A lysine on one loop of the target, a bacterial DUF4160 domain-containing protein, offers both a long hydrocarbon stem and a charged tip. The starting antibody Fv meets it with its light chain.

Target: MPTVAIINGIRVEFYFDEDPPPHFHARYAEFIAQIEIERLVIVKGSLPNPQLRMVQEWASSRREQLRAAWEACASGSNPGRIP

Starting design: VH: EVQLVQSGAEVKKPGASVKVSCKASGYTFTKGRIYWVRQAPGQGLEWIGEINPNDGSTNFNEKFKSRATLTVDTSTSTAYLELSSLRSEDTAVYYCARRGSRSYWGQGTLVTVSS VL: DIQMTQSPSSLSASVGDRVTITCKASQNVYYFLAWFQQKPGKAPKGLIRSADTLLSGVPSRFSGSGSGTDFTLTISSLQPEDFATYYCQQYESLPWTFGQGTKVEIK

Computed backbone of the complex, before any changes:
Amino acid sequence: MPTVAIINGIRVEFYFDEDPPPHFHARYAEFIAQIEIERLVIVKGSLPNPQLRMVQEWASSRREQLRAAWEACASGSNPGRIP
Amino acid sequence: EVQLVQSGAEVKKPGASVKVSCKASGYTFTKGRIYWVRQAPGQGLEWIGEINPNDGSTNFNEKFKSRATLTVDTSTSTAYLELSSLRSEDTAVYYCARRGSRSYWGQGTLVTVSS
Amino acid sequence: DIQMTQSPSSLSASVGDRVTITCKASQNVYYFLAWFQQKPGKAPKGLIRSADTLLSGVPSRFSGSGSGTDFTLTISSLQPEDFATYYCQQYESLPWTFGQGTKVEIK
Repeated sequence: MPTVAIINGIRVEFYFDEDPPPHFHARYAEFIAQIEIERLVIVKGSLPNPQLRMVQEWASSRREQLRAAWEACASGSNPGRIP
Repeated sequence: EVQLVQSGAEVKKPGASVKVSCKASGYTFTKGRIYWVRQAPGQGLEWIGEINPNDGSTNFNEKFKSRATLTVDTSTSTAYLELSSLRSEDTAVYYCARRGSRSYWGQGTLVTVSS
Repeated sequence: DIQMTQSPSSLSASVGDRVTITCKASQNVYYFLAWFQQKPGKAPKGLIRSADTLLSGVPSRFSGSGSGTDFTLTISSLQPEDFATYYCQQYESLPWTFGQGTKVEIK
């Protein structure tokens, strides 16, 4: 699965050919969460609160890049990195 | 309706190569990865690899990487698996598949390797 | 490679029974676990993705649960068309690997 960012040990990942609504996966140690891009809420899994807050803050200013990564992966293409 | 239609059964001798085709229809061929799985008689499923039809990029199970080639022909919306240096343990049904909101699999292609 | 181990290897049940199949991964696969159904002479059919998400067109009597290393497929009320072999599959890391299968026979 493509990694688009690493934020203080949190991997932000996308999977190919996943179903809407648009989301990404945030992986930290043994934890992983599926986070919806538009609402930035966990829809599956969990993260510790500090890591969840870091991911939400990072993502809140990058929705456009996250949507583009979703569209790339939904069609089977690598999304690249999100700075 | 998404369909994946594979080429017919093959009988090969050890050391030969086989090329299985998978013709896709019902969607934009360049939008979606195609992966290949095989199943030996009476056995479970084994992932071989995948290809992105948009740019031809691949990922392989290391077990097959030296002998397997995945290609696409976008003009015919067809994916191909070629497996070389065949052995008897390569006797299996070979499937192409695509991920999605529904399950999309070809009908399978039996490849028999016998001396 | 991540080894996937299913239990039981086979079972017999009556129509209407609740059937439970388990799958154990040799290492943490988080929720990257799928379930497939295969009938004799047919290609596999996807049932569940992401441990518990039903694919489109799959009857609601099928459900999945678990995370990490221990996963379960449940058929709440077995139907005659559910006679098949069931496979779990991890897709957390390459190569993707399948369990050895569980054959469900209807009495």

All structures and outcomes here are computed predictions, not measurements. Binder residues carry H: or L: for the heavy or light chain, numbered sequentially along each; unprefixed residues, such as that lysine, K44, are the target's. Each variant is compared with the template, the best design so far.

## Variant 1

Q: H:N54 grazes S77. L:Y31 lies against H25, I32 and K44, hydrogen-bonding to H25 and the Q34 backbone. With H:N54D/L:Y31R, should we expect improvement?

A: No, expect a steep decline. No reliable binding arrangement emerges. Arginine may fit poorly in the ring's place beside positive K44, though either swap could contribute.

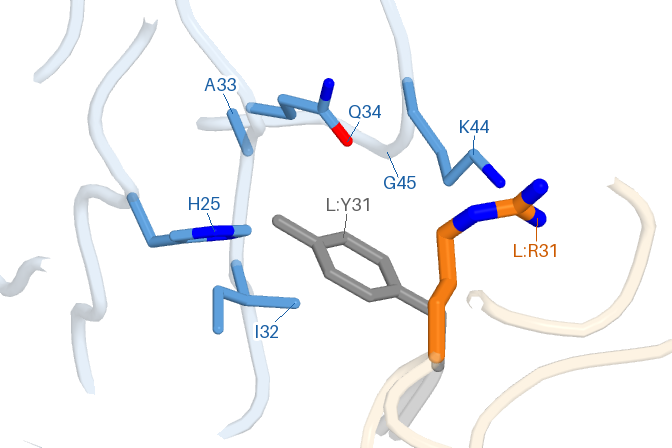
L:Y31R, overlaid on the template's pose near H25, I32 and K44, with the old side chain gray, the new orange and target residues blue. Dashes in these pictures mark polar contacts in a single prediction; only those that persist from model to model count as bonds in the text.

## Variant 2

Q: L:S50 rests against K44 and bonds to it through its own backbone; L:T53 also hydrogen-bonds to K44. Does L:S50M/L:T53D improve recognition?

A: Yes, predicted recognition improves, and this becomes the template. L:M50 keeps the backbone bond and reaches H25, while L:D53 joins L:D52 in a salt bridge to K44. Better packing and charge pairing plausibly outweigh the contacts H:G32 and H:R33 lose with S75 and G76.

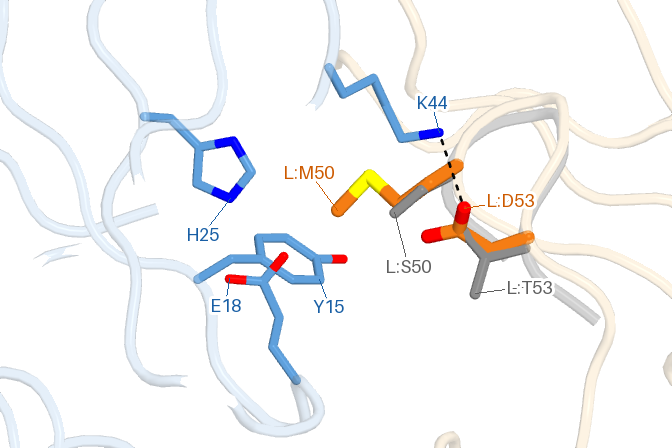
L:S50M/L:T53D beside H25 and K44.

## Variant 3

Q: H:K31 leans on S75, and H:N54 now on G76. How would binding shift with H:K31Q/H:N54D?

A: It is predicted to weaken. H:Q31 still meets S75, but H:D54 leaves G76 and only brushes S77. H:G32 and H:R33 regain hydrogen bonds, so the contacts do not readily explain the decline.

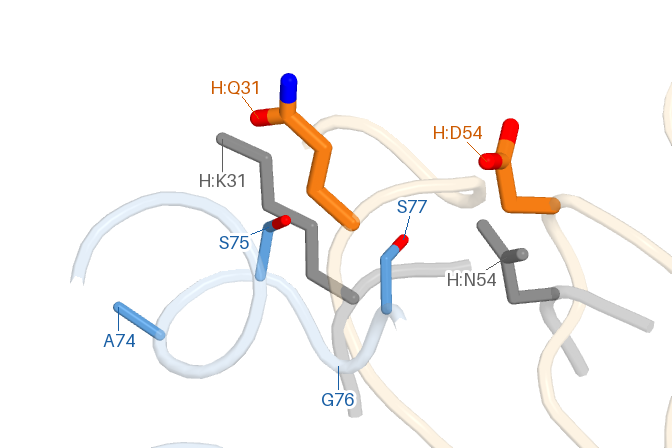
H:K31Q/H:N54D near S75, G76 and S77.

## Variant 4

Q: H:N52 hydrogen-bonds to the G76 backbone, and L:Y91 sits against Y15. Is H:N52E/L:Y91S something I'd regret ordering?

A: Probably; predicted binding gets much worse. H:E52 hardly reaches G76, and L:S91 makes no lasting contact. Glutamate is longer than asparagine and lacks its donor group, which may cost the G76 bond, but the swaps are not separated.

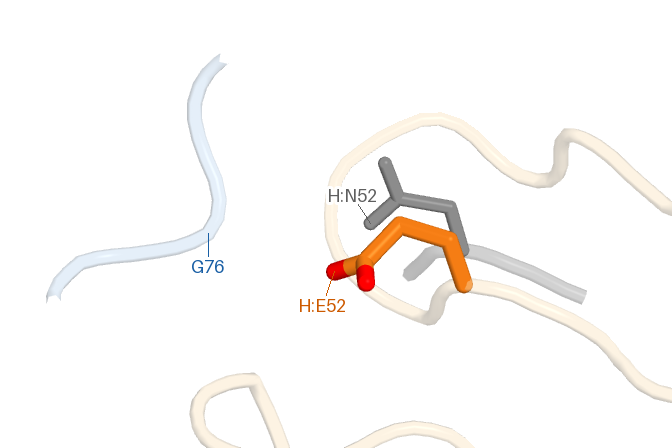
H:N52E beside G76.

## Variant 5

Q: Framework residue L:R49 forms a salt bridge with D19 and bonds to the D17 backbone; L:Y91 touches Y15. If we introduce L:R49K/L:Y91Q, should the binder improve?

A: Yes, improvement is expected, and both swaps enter the template. L:K49 keeps only the D19 bridge, and L:Q91 has no persistent contact, so the contacts leave the gain unexplained. The L:Y91 ring appears dispensable, which shifts suspicion for variant 4 toward H:N52E.

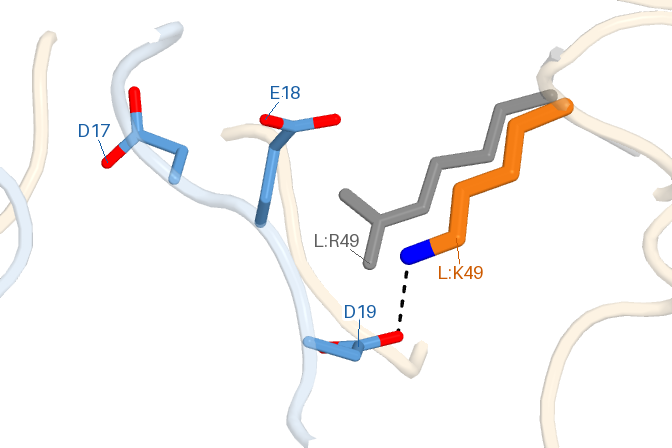
L:R49K near D17, E18 and D19.

## Variant 6

Q: L:Y31 nestles among H25, I32, A33, K44 and G45, bonding to H25 and the Q34 backbone. L:K49 pairs with D19. Does L:Y31F/L:K49R sharpen recognition?

A: No, predicted recognition worsens greatly. L:R49 recovers the D17 bond, and L:F31 keeps most of the packing but forms no hydrogen bonds. The missing hydroxyl is a likely cost, though the return to arginine may also hurt.

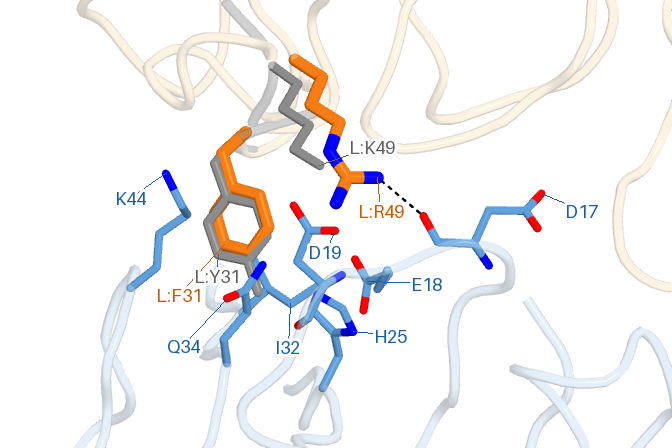
L:Y31F/L:K49R with D17, D19, H25 and Q34.

## Variant 7

Q: H:S101 skims D19, while L:M50 lies along K44 and bonds to it through the backbone. What happens to binding with H:S101I/L:M50V?

A: It would likely weaken, and the template stays. H:I101 gains packing and a backbone bond with D19, and L:V50 retains the K44 contacts. The cause is unclear, though a greasy side chain beside a carboxylate may be unfavorable.

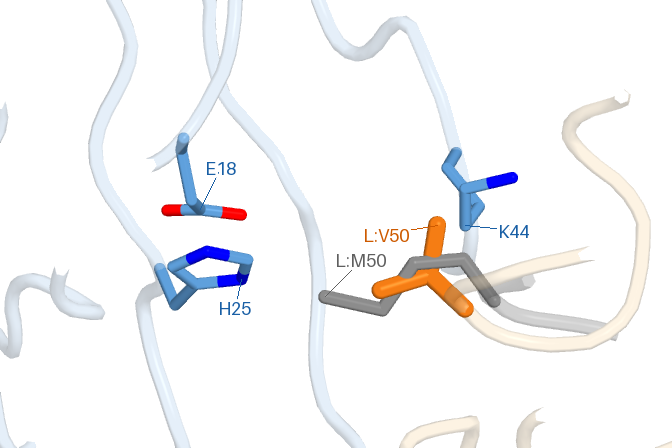
L:M50V near E18, H25 and K44.

## Variant 8

Q: L:Y31 bonds to H25 and Q34, and neighboring L:F32 presses on Y15 and I32. Would I regret ordering L:Y31A/L:F32M?

A: Probably; predicted binding falls sharply. The complex cannot be modelled with confidence. Removing adjacent aromatic rings presumably strips away much of the surface that fits around I32.

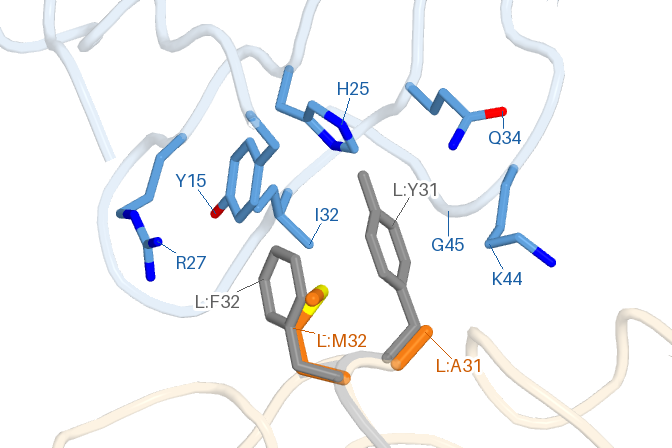
L:Y31A/L:F32M, overlaid on the template's pose near Y15, H25 and I32.

## Variant 9

Q: H:N52 bonds to the G76 backbone, and H:S101 is at the edge of D19. Should we expect a gain from H:N52W/H:S101L?

A: No, expect a large decline. H:W52 meets F16 but gives up the G76 bond, which H:N54 picks up, and H:L101 rests on D19. The added hydrophobic bulk seems ill suited to these largely polar spots.

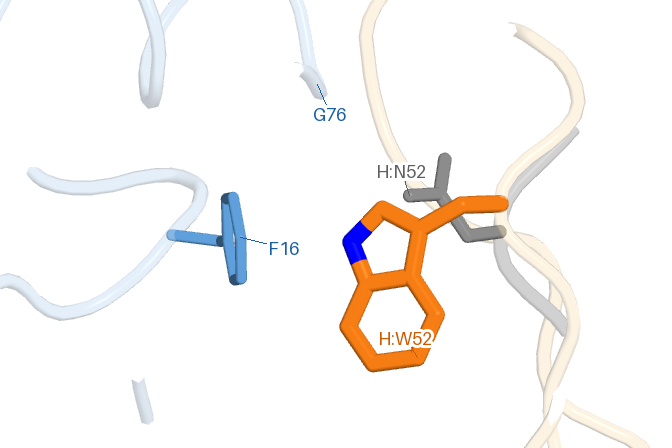
H:N52W with F16 and G76.

## Variant 10

Q: L:Y30 covers E30, F31 and I32 and bonds to the A29 backbone; L:D52 forms a salt bridge with K44. Does L:Y30S/L:D52T improve recognition?

A: No, modelled recognition is far worse. L:S30 only grazes R27 and I32, and L:T52 reduces the salt bridge to a hydrogen bond. Lost ring packing and lost charge pairing could both contribute.

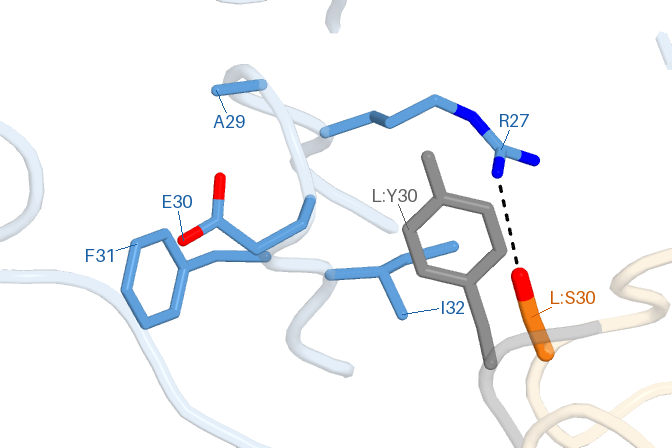
L:Y30S near R27, A29, F31 and I32.

## Variant 11

Q: H:S101 brushes D19, and L:Y30 combines ring packing with its A29 bond. How would binding respond to H:S101D/L:Y30F?

A: The prediction is that it weakens. L:F30 keeps the packing but loses the bond, while H:D101 remains marginally in touch with D19. Either the absent hydroxyl or repulsion between the aspartates could be responsible.

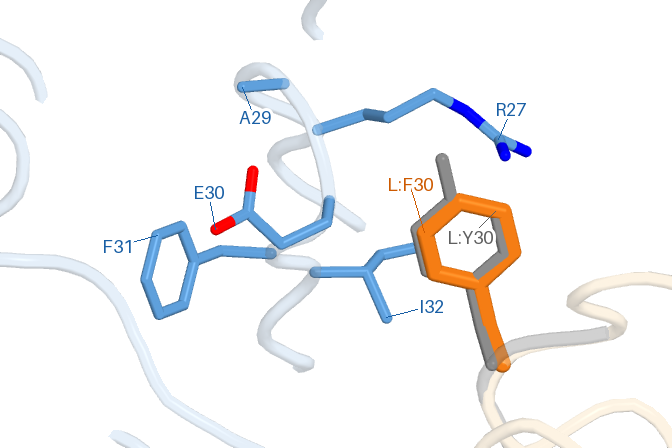
L:Y30F beside A29, E30, F31 and I32.

## Variant 12

Q: L:Y31 hydrogen-bonds to H25 and Q34, and L:M50 flanks K44. Is L:Y31F/L:M50S an order I'd regret?

A: Probably; computed binding gets worse. L:S50 preserves the K44 contacts, while L:F31 again lacks the hydrogen bonds. Both variants containing L:Y31F decline, which points to the hydroxyl without isolating it.

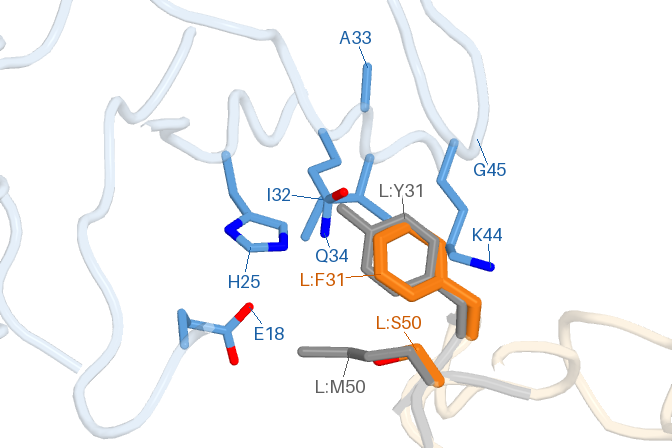
L:Y31F/L:M50S near H25, Q34 and K44.

## Variant 13

Q: H:S57 has no regular target partner, and L:E92 forms a salt bridge with R27. If we introduce H:S57E/L:E92L, should the binder improve?

A: Yes, improvement is expected, giving a new template. H:E57 reaches N78 with a hydrogen bond, and H:G32 and H:R33 regain their bonds to S75 and G76. L:L92 only brushes M1 and R27. A firmer hold on the S75–N78 stretch may outweigh the lost salt bridge.

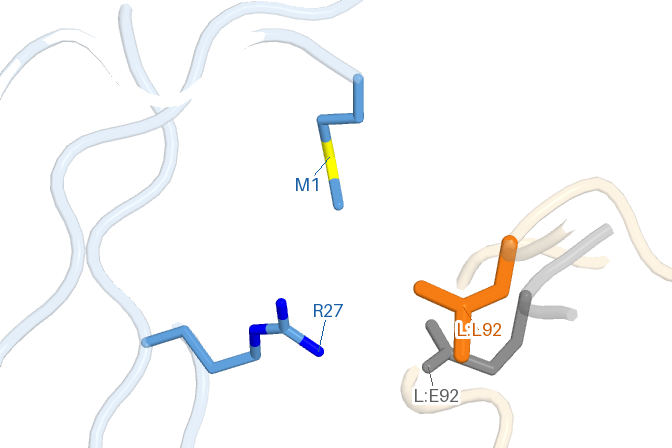
L:E92L near M1 and R27.

## Variant 14

Q: H:G32 makes a backbone-to-backbone bond with S75, and L:Y31 still bonds to H25 and Q34. Does H:G32D/L:Y31K improve recognition?

A: No, predicted recognition deteriorates badly. No dependable pose is found, as with every non-aromatic replacement of L:Y31 so far. Lysine may clash in charge with K44, and aspartate may crowd the glycine's position.

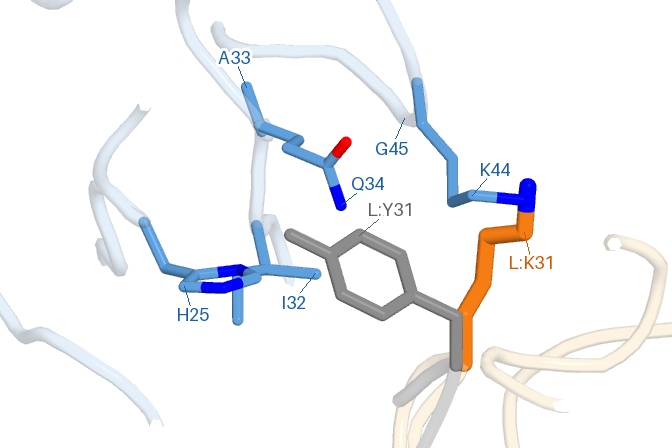
L:Y31K, overlaid on the template's pose near H25, I32, Q34 and K44.

## Variant 15

Q: H:R33 lies against F16 and G76 and bonds to D17 and the G76 backbone; H:N52 bonds to G76 and S77. How would binding shift with H:R33K/H:N52W?

A: It is predicted to weaken greatly. H:K33 scarcely meets D17, and H:W52 touches F16 and G76 without hydrogen bonding. The H:G32 and H:E57 bonds vanish too, suggesting that this polar network works as a unit.

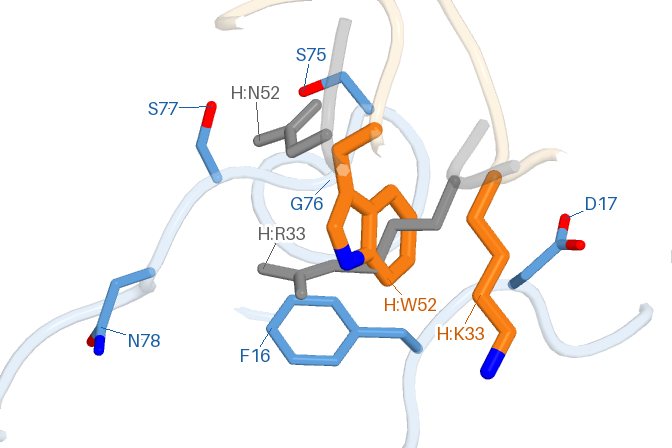
H:R33K/H:N52W with F16, D17, G76 and S77.

## Variant 16

Q: H:R99 rests on Y15 and bonds to the F16 backbone; L:Y30 bonds to the A29 backbone. Would I regret ordering H:R99S/L:Y30F?

A: Probably; predicted binding drops. H:S99 merely grazes D17, and L:F30 loses the A29 bond and the F31 contact. Serine is presumably too short to replace arginine, and the L:Y30 hydroxyl is again a suspect.

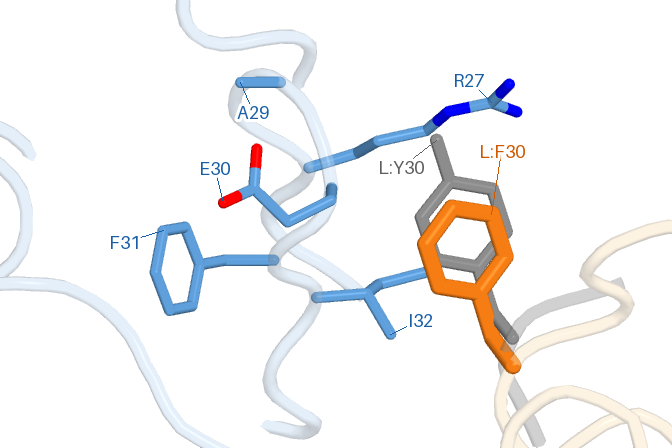
L:Y30F near R27, A29, F31 and I32.

## Variant 17

Q: H:G32 bonds to the S75 backbone, and L:N28 lightly touches E30. Should we expect improvement from H:G32N/L:N28S?

A: No, expect a severe decline. H:N32 loses the bond and only skims D17, H:K31 leaves S75, and L:S28 makes no stable contact. Since L:N28 touched so little, the likelier cause is a side chain obstructing the close approach that glycine allows.

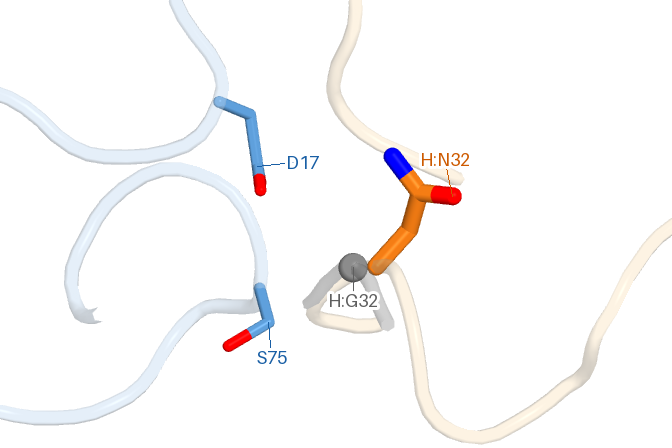
H:G32N with D17 and S75.

## Variant 18

Q: H:N52 bonds to G76 and S77, and L:N28 sits at the fringe of E30. Does H:N52K/L:N28Y improve recognition?

A: No, computed recognition worsens markedly. L:Y28 gains packing and a hydrogen bond with E30. H:K52 keeps a G76 bond but drops S77, and H:G32 and H:R33 lose their hold on S75 and G76. The longer lysine may push this stretch away.

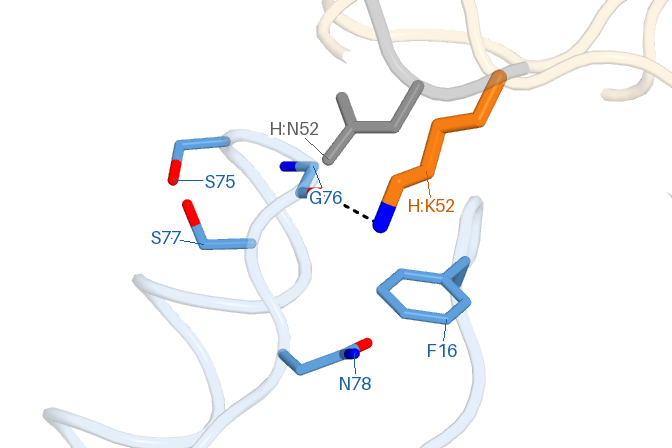
H:N52K near S75, G76 and S77.

## What the target wants

The best design is variant 13, carrying H:S57E/L:R49K/L:S50M/L:T53D/L:Y91Q/L:E92L. Its interface is modelled confidently, and its predicted binding is far better than the start's.

Final design: VH: EVQLVQSGAEVKKPGASVKVSCKASGYTFTKGRIYWVRQAPGQGLEWIGEINPNDGETNFNEKFKSRATLTVDTSTSTAYLELSSLRSEDTAVYYCARRGSRSYWGQGTLVTVSS VL: DIQMTQSPSSLSASVGDRVTITCKASQNVYYFLAWFQQKPGKAPKGLIKMADDLLSGVPSRFSGSGSGTDFTLTISSLQPEDFATYYCQQQLSLPWTFGQGTKVEIK

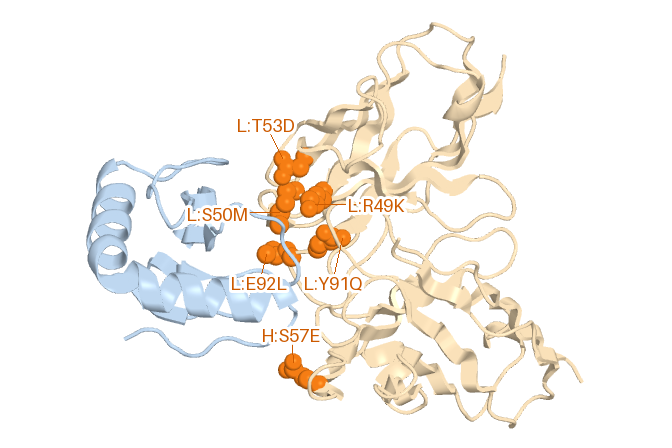
The final complex, with the target pale blue, the binder pale orange and side chains that differ from the start as orange spheres.

Because the swaps come in pairs, individual preferences remain inferences. On the light chain, the predictions favor aromatic rings at L:Y30, L:Y31 and L:F32 around I32, with tyrosine hydroxyls available for A29, H25 and Q34. They favor L:M50 along K44, acidic L:D52 and L:D53 at its charge, and L:K49 opposite D19. The L:Y91 ring and L:E92 salt bridge appear expendable.

On the heavy chain, they favor a polar fit to S75–N78: side-chain-free H:G32, long H:R33, compact H:N52 and H:E57 reaching N78. H:R99 suits Y15 and F16, and small H:S101 suits the edge of D19.

The predictions argue against replacing L:Y31, removing either tyrosine hydroxyl, adding a side chain at H:G32, putting bulk or charge at H:N52, and placing hydrophobic or acidic residues at H:S101.